# Reading the interface of a minibinder for holo-[acyl-carrier-protein] synthase

The target is holo-[acyl-carrier-protein] synthase from a Marinimicrobia bacterium.

Target sequence: MKPESNKVGTDIVEVSRIRQLANEHGERFYRHVYTEAEVKWCQGRAVPAMHLAGRFAAKEAVKKALLASGEENIPLSGIEIIRQEGCPPEVSLHLDLIRPYHCQVSISHTDSLATAVAIVAPQ

Starting binder sequence: NAELIAVNRTIDALLRGLSDMPAPEDAESEEGRKRSLEAEKYYNREFDEAFDLLDKVEAAIAAAQ

The predicted pose of the binder on its target:
């Protein structure tokens, strides 16, 4: 069996858009996009919207790469971004997928923008 | 459940549409800025309606179990 190729995804999002969604829709927005752990972590930061936007961009990047890998119906809340203090972000998938994947993500942001790149490797 | 899948896809489409929308400060005219602000209000209303529907669909699924 041939190995499947790795897939790449990227996304960019305005922090103000995430702030708007959080302000207007609150828990309904959080529950649809994030895990409870992600919300708790981000809300503990000085600028929660910046970190929420980083997670959003990372989840979208991973989702795009999973879709490119042939997966379907990928809820964002099933893509968990885990950040330990002093460590790079890690990805945990809570999804019913065709096959297992190893995911890597990198996140950058300014005051106004968050971006992420993801590499998804079939295992 | 087909209704749950459809509502979640609607919300995901709204999320992508909003995240791709140019900011009002990038508009080249006051008319463009006004349209961008009106689009933001449109998305907020659409999200509210979609989340209301999601709540109803989830409640119906829970009640059937």

Every structure and every change in binding described here is a computed prediction, and none has been checked by measurement.

## The binder's loop beside target E14

Is the binder predicted to attach better after A23→K + P24→S? No, it is expected to attach about as before, so the starting design remains the incumbent, the best design so far. In the binder's loop, A23 only grazes target E14 and R17, and P24 grazes R17. K23 lies against E14 and forms a salt bridge with it, while S24 has no lasting contact. An exposed salt bridge may be worth little, or losing the rigid proline may cancel its benefit.

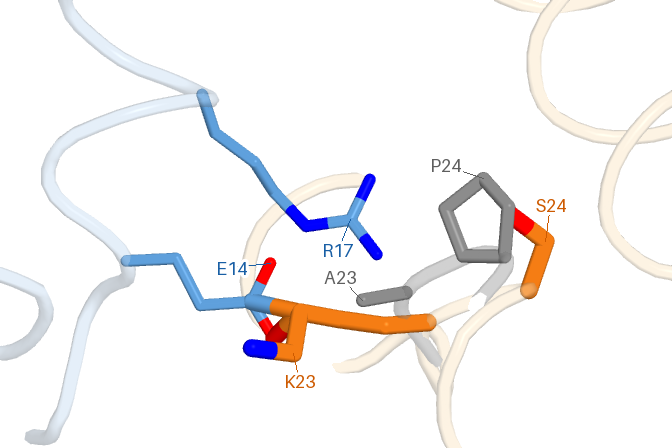
Binder mutations A23→K + P24→S near target E14 and R17, with old side chains in gray, new ones in orange and target residues in blue. The close-ups each come from a single predicted structure, whose polar contacts are dashed; the discussion ignores those that don't recur across predictions.

True or false: A23→L weakens predicted binding? True, the candidate is computed to bind more weakly and is set aside. The alanine's light touch on target E14 and R17 gives way to a complex that cannot be modelled reliably, so there are no new contacts to explain the loss. Size alone seems an unlikely cause, since lysine is tolerated in the previous candidate. A greasy side chain may simply suit these charged neighbours poorly.

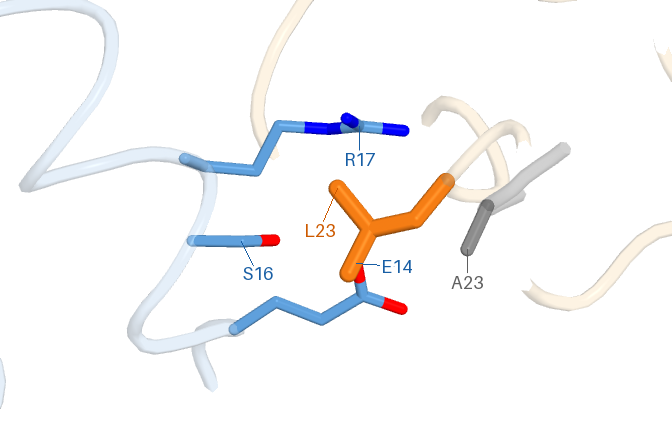
Binder mutation A23→L, overlaid on the incumbent's pose, with target E14, S16 and R17.

## Helix 2 against target L21 and H25

How would you describe the impact of F47→P on binding? Strongly negative, the prediction says. F47, in the binder's helix 2, rests against target L21 and H25, and with proline there the binder has no trustworthy placement. Proline removes the large hydrophobic ring and lacks the backbone NH that a helix uses for hydrogen bonding, so it probably harms both the contact and the helix that presents it.

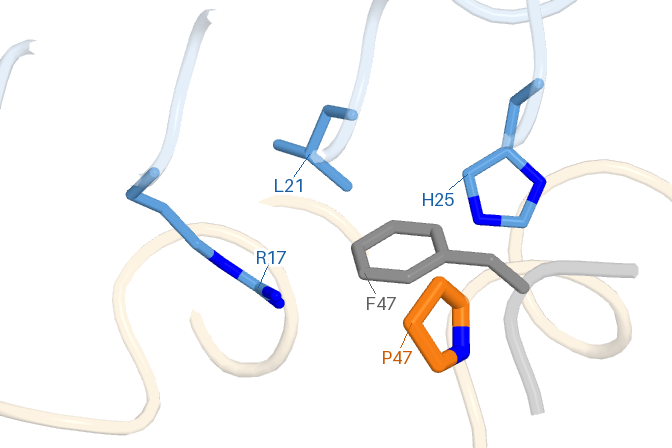
Binder mutation F47→P with target R17, L21 and H25.

What happens to affinity when F47→N is introduced? Predicted affinity falls steeply, and F47 stays. Again no dependable pose emerges to replace the packing on target L21 and H25. Asparagine disturbs a helix less than proline does, but it is small and polar, a poor partner for leucine. Together, the two candidates suggest that this position needs a hydrophobic side chain that sits comfortably in a helix.

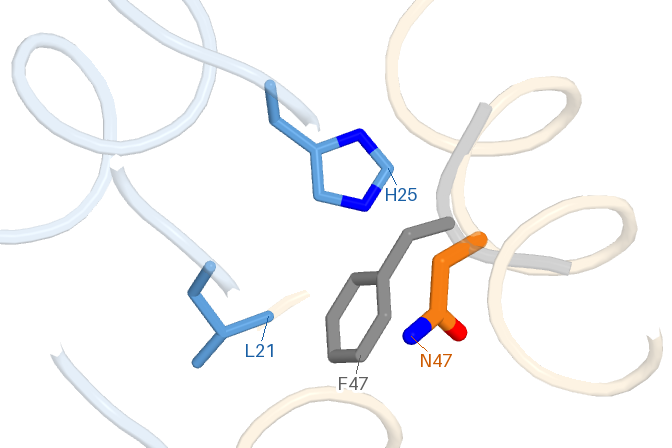
Binder mutation F47→N with target L21 and H25.

## Around the charges of target R17 and K63

Is it true, as a colleague thinks, that the M21→E candidate is predicted to bind more poorly than the incumbent? Yes, the prediction sides with the colleague. Binder M21, in the loop, hydrogen-bonds to target R17 through the backbone. Glutamate could in principle keep that bond and add an attractive charge, yet its modelled placement is uncertain and the contacts offer no explanation. Perhaps methionine helps hold the loop in shape.

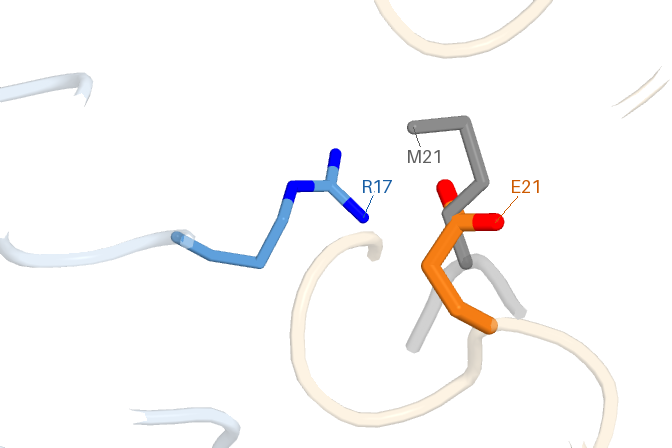
Binder mutation M21→E with target R17.

How would D12→K change the interaction with the target? It is predicted to weaken it greatly, leaving the starting design as the incumbent. D12, in the binder's helix 1, hydrogen-bonds to target H32 and forms a salt bridge with target K63. The lysine candidate finds no convincing pose. Reversing the charge would put a positive group beside K63, plausibly turning attraction into repulsion.

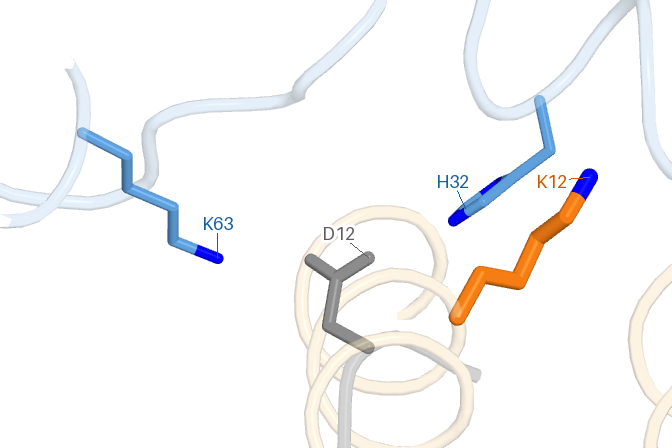
Binder mutation D12→K, overlaid on the incumbent's pose, with target H32 and K63.

## The target helix from R17 to H25

After N44→H, is the binder expected to attach better than before? Yes, it is predicted to attach better, and this candidate becomes the incumbent. In helix 2, binder N44 hydrogen-bonds to target Q20 and leans on E24. H44 spreads across Q20, E24 and H25, and its hydrogen bond goes to H25. The imidazole ring probably helps by offering a broader surface while staying polar enough for these neighbours. The gain comes even though binder F51 loses its contact with target F29.

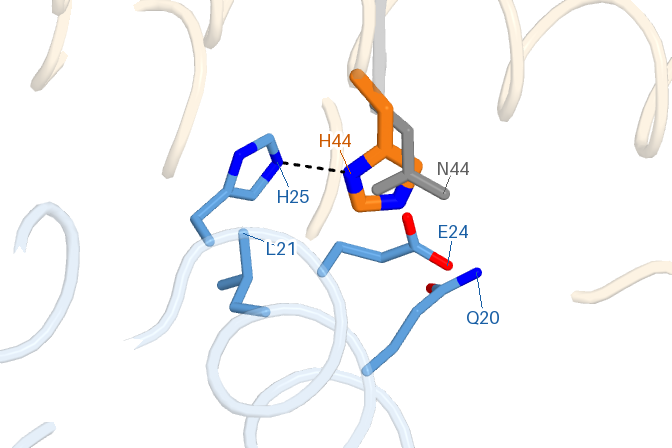
Binder mutation N44→H with target Q20, L21, E24 and H25.

True or false: E40→D makes for a weaker binder in the model? True, computed binding weakens, so E40 is kept. In the incumbent, this helix 2 glutamate forms a salt bridge with target R17 and a hydrogen bond with target Q20. The aspartate candidate cannot be placed with confidence. Its charge is the same but its side chain is one methylene shorter, which suggests that reach or packing matters in addition to charge.

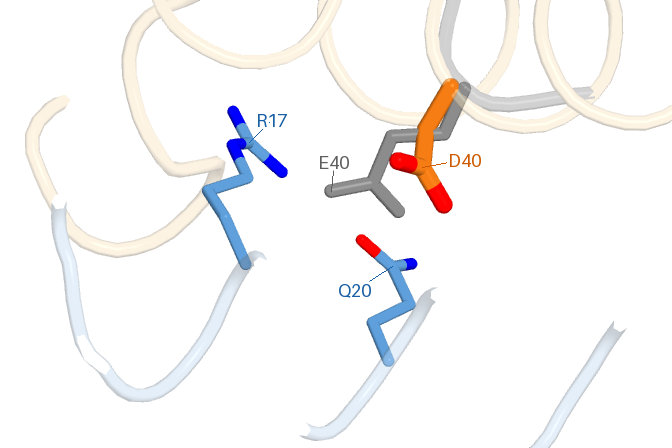
Binder mutation E40→D, overlaid on the incumbent's pose, with target R17 and Q20.

What impact would you expect L18→F to have on binding? A large positive one is predicted, and F18 joins H44 in the new incumbent. Binder L18, in helix 1, sits against target R17 and L21 and makes a backbone hydrogen bond to R17. Phenylalanine keeps all of this and also reaches target Q20, while binder M21 now settles against R17. The broad ring likely covers more of the nonpolar surface formed by L21 and the carbon stems of R17 and Q20.

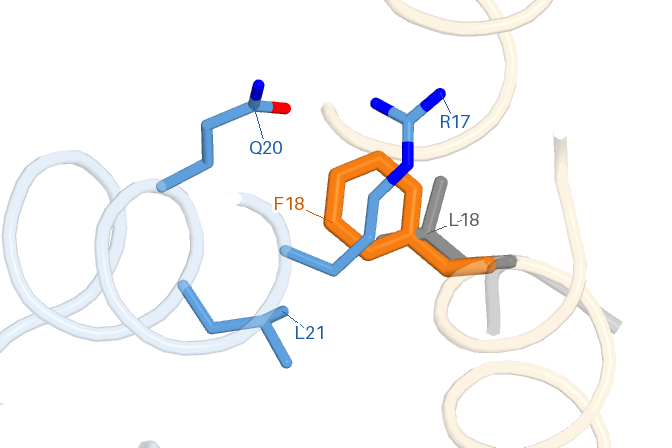
Binder mutation L18→F with target R17, Q20 and L21.

## Both binder helices around target H25 to H32

What happens to affinity with H44→N + D55→Y? Predicted affinity falls, and neither mutation is kept. Binder N44 still hydrogen-bonds to target H25 but lacks the histidine's packing on Q20, E24 and H25. Further along helix 2, D55 forms salt bridges with target R28 and R31, whereas Y55 finds no steady partner. Binder R16 also loses its salt bridge to target D11. The earlier comparison at position 44 suggests that the reversal contributes, but the tyrosine's share is not isolated.

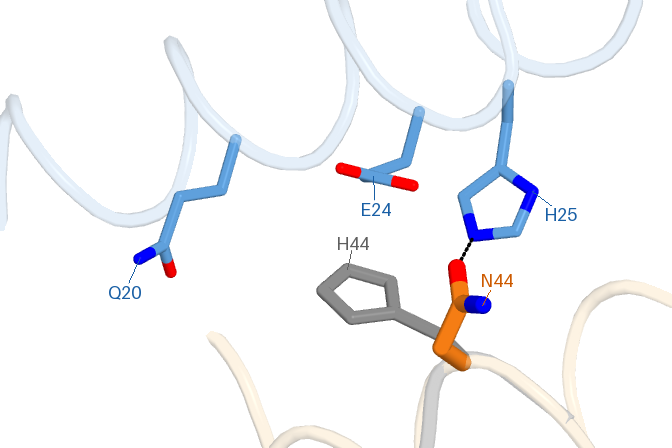
Binder mutation H44→N with target Q20, E24 and H25.

A colleague expects L15→Y + E40→D to bind more poorly than the incumbent; does the prediction agree? Yes, modelled binding is weaker, and the incumbent stands. Binder L15, in helix 1, nestles among target L21, F29 and F56. Tyrosine keeps these, adds target H32 and V33, and hydrogen-bonds to H32. Binder F51 also gains contact with H32, but binder D12 loses its hydrogen bond to that residue. Meanwhile D40 keeps the salt bridge to target R17 without the glutamate's packing against it. Since E40→D is unfavorable alone, the tyrosine cannot be judged separately, and its added contacts do not rescue the pair.

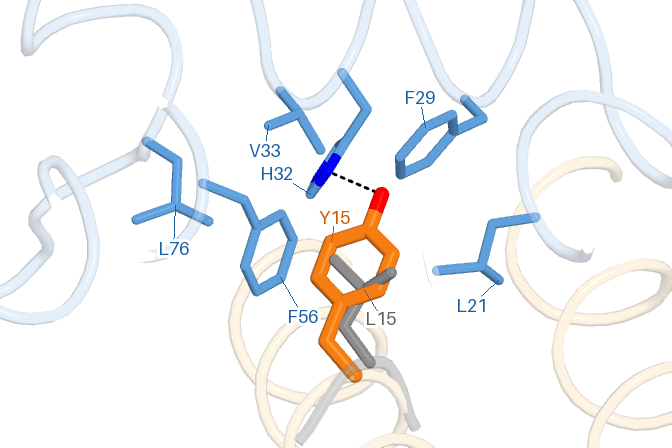
Binder mutation L15→Y with target L21, F29, H32, V33, F56 and L76.

How would I11→V + L54→R alter the interaction? It would weaken it sharply, according to the computation, and the pair is dropped. Binder I11 in helix 1 presses on target H32, which binder L54 in helix 2 only brushes. The candidate yields no reliable complex. Valine may leave a gap beside the histidine, or the bulky arginine may crowd it, but the result cannot tell us which mutation is responsible.

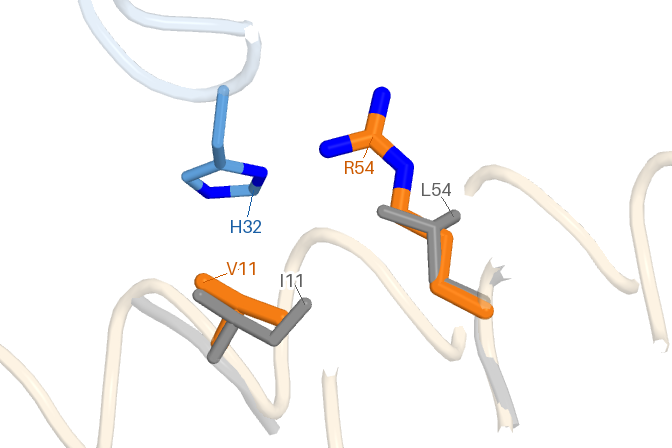
Binder mutations I11→V + L54→R, overlaid on the incumbent's pose, with target H32.

Does the modelled binder attach better after F47→L? Yes, it is predicted to hold on better, and L47 passes into the incumbent. F47 contacts target L21 and H25, while leucine keeps only H25. Binder F51 gains packing on target H32, but binder L15 loses target F56 and binder H44 loses target Q20, so the contacts do not readily explain the gain. Unlike proline and asparagine, leucine is both hydrophobic and at home in a helix. It may also fit better than phenylalanine now that binder F18 lies on target L21.

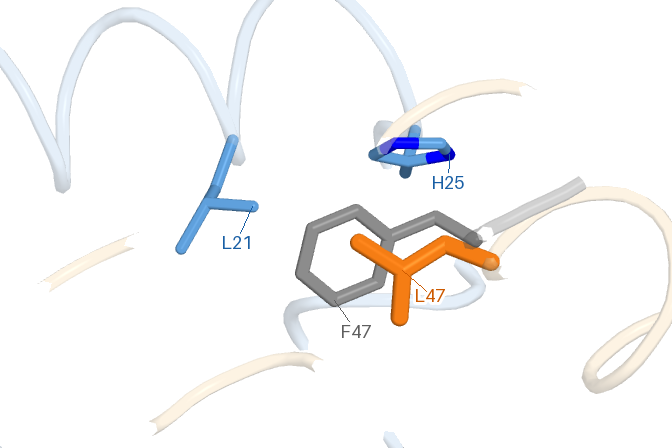
Binder mutation F47→L with target L21 and H25.

True or false: L54→K + D55→E weakens predicted binding? False, the candidate is computed to bind more strongly, and both mutations enter the incumbent. Where binder L54 hardly reaches target H32, K54 hydrogen-bonds to it. E55 keeps the salt bridge that D55 makes with target R28, and binder D48 gains one to the same arginine. The added polar contacts plausibly help, though neither mutation can take the credit alone. A positive charge at position 54 is evidently tolerable here, so charge alone is unlikely to explain the earlier pair containing arginine.

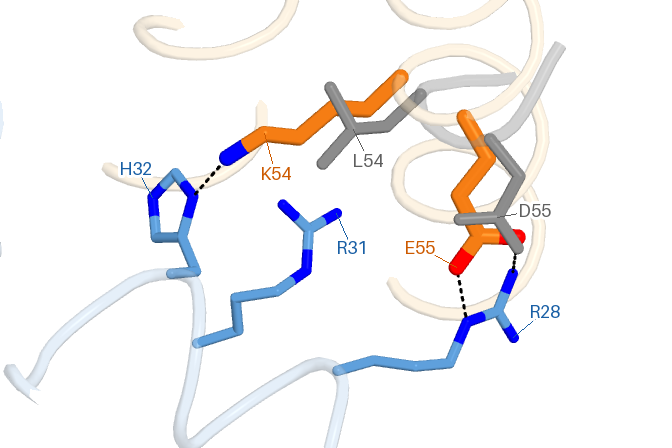
Binder mutations L54→K + D55→E with target R28, R31 and H32.

## The surfaces near target F56 and R28

How would you rate the effect of S19→L on binding? Most likely negligible, going by the prediction, so S19 stays. This serine in the binder's helix 1 skims target V13, R17, L21 and F56. Leucine makes firmer contact with target R17, I18 and F56. Why that packing brings no predicted benefit is not clear from the contacts.

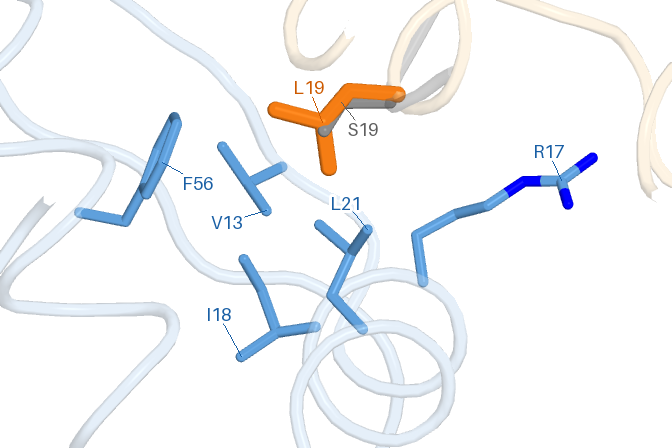
Binder mutation S19→L with target V13, R17, I18, L21 and F56.

What becomes of affinity when S19→E + F51→E is introduced? Predicted affinity drops heavily, and the incumbent is unchanged. Binder S19 borders a largely hydrophobic patch, and binder F51, in helix 2, lies across target H25, R28 and H32. With glutamate at both positions, no credible pose is found. Losing the aromatic ring could be costly, as could pushing a charge toward target V13, L21 and F56, and the pair leaves these explanations unresolved.

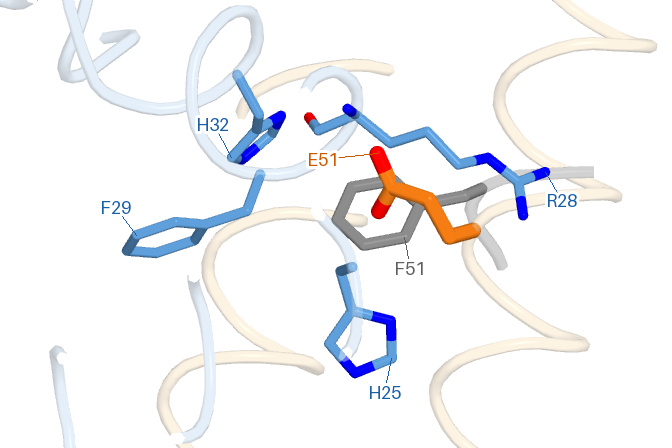
Binder mutation F51→E, overlaid on the incumbent's pose, with target H25, R28, F29 and H32.

## The whole interface

The best design overall carries L18→F + N44→H + F47→L + L54→K + D55→E. It is predicted to bind far better than the starting design, and its interface is modelled with confidence.

Final binder sequence: NAELIAVNRTIDALLRGFSDMPAPEDAESEEGRKRSLEAEKYYHRELDEAFDLKEKVEAAIAAAQ

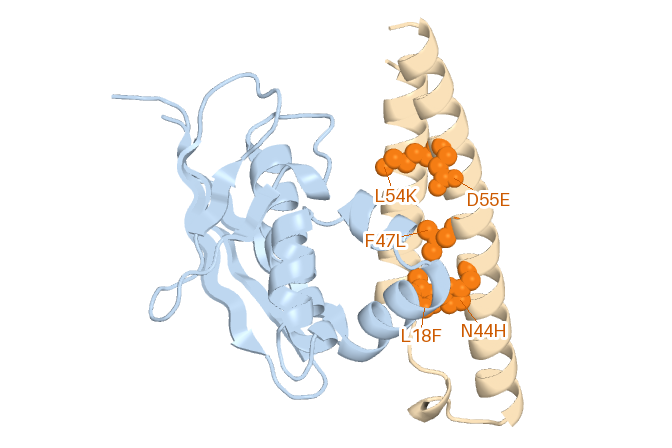
The final complex, with the target in pale blue, the binder in pale orange and the side chains that differ from the start as orange spheres.

What, then, does this target want from a binder? Along the target helix from R17 to H25, the predictions favor an aromatic ring at binder position 18, a polar ring that can hydrogen-bond at 44, and a helix-friendly hydrophobic residue at 47, where leucine outdoes phenylalanine once F18 and H44 are present. Each of these preferences rests on a single mutation. Binder I11, L15 and F51 supply further nonpolar packing around target L21, F29 and H32, although they are varied only in pairs.

Around this core, the predictions favor acids facing the target's basic residues: binder D12 for target K63, E40 for R17, D48, D52 and E55 for R28, and E58 for R31. Binder K54, which hydrogen-bonds to target H32, is favored in combination with E55.

They disfavor proline or asparagine at binder position 47, lysine at 12, the shorter acid at 40, and glutamate at 21 or leucine at 23 in the loop. Paired mutations also advise caution about replacing the ring at 51 or the acid at 55. Extra contacts are no guarantee of stronger predicted binding, as leucine at 19 shows.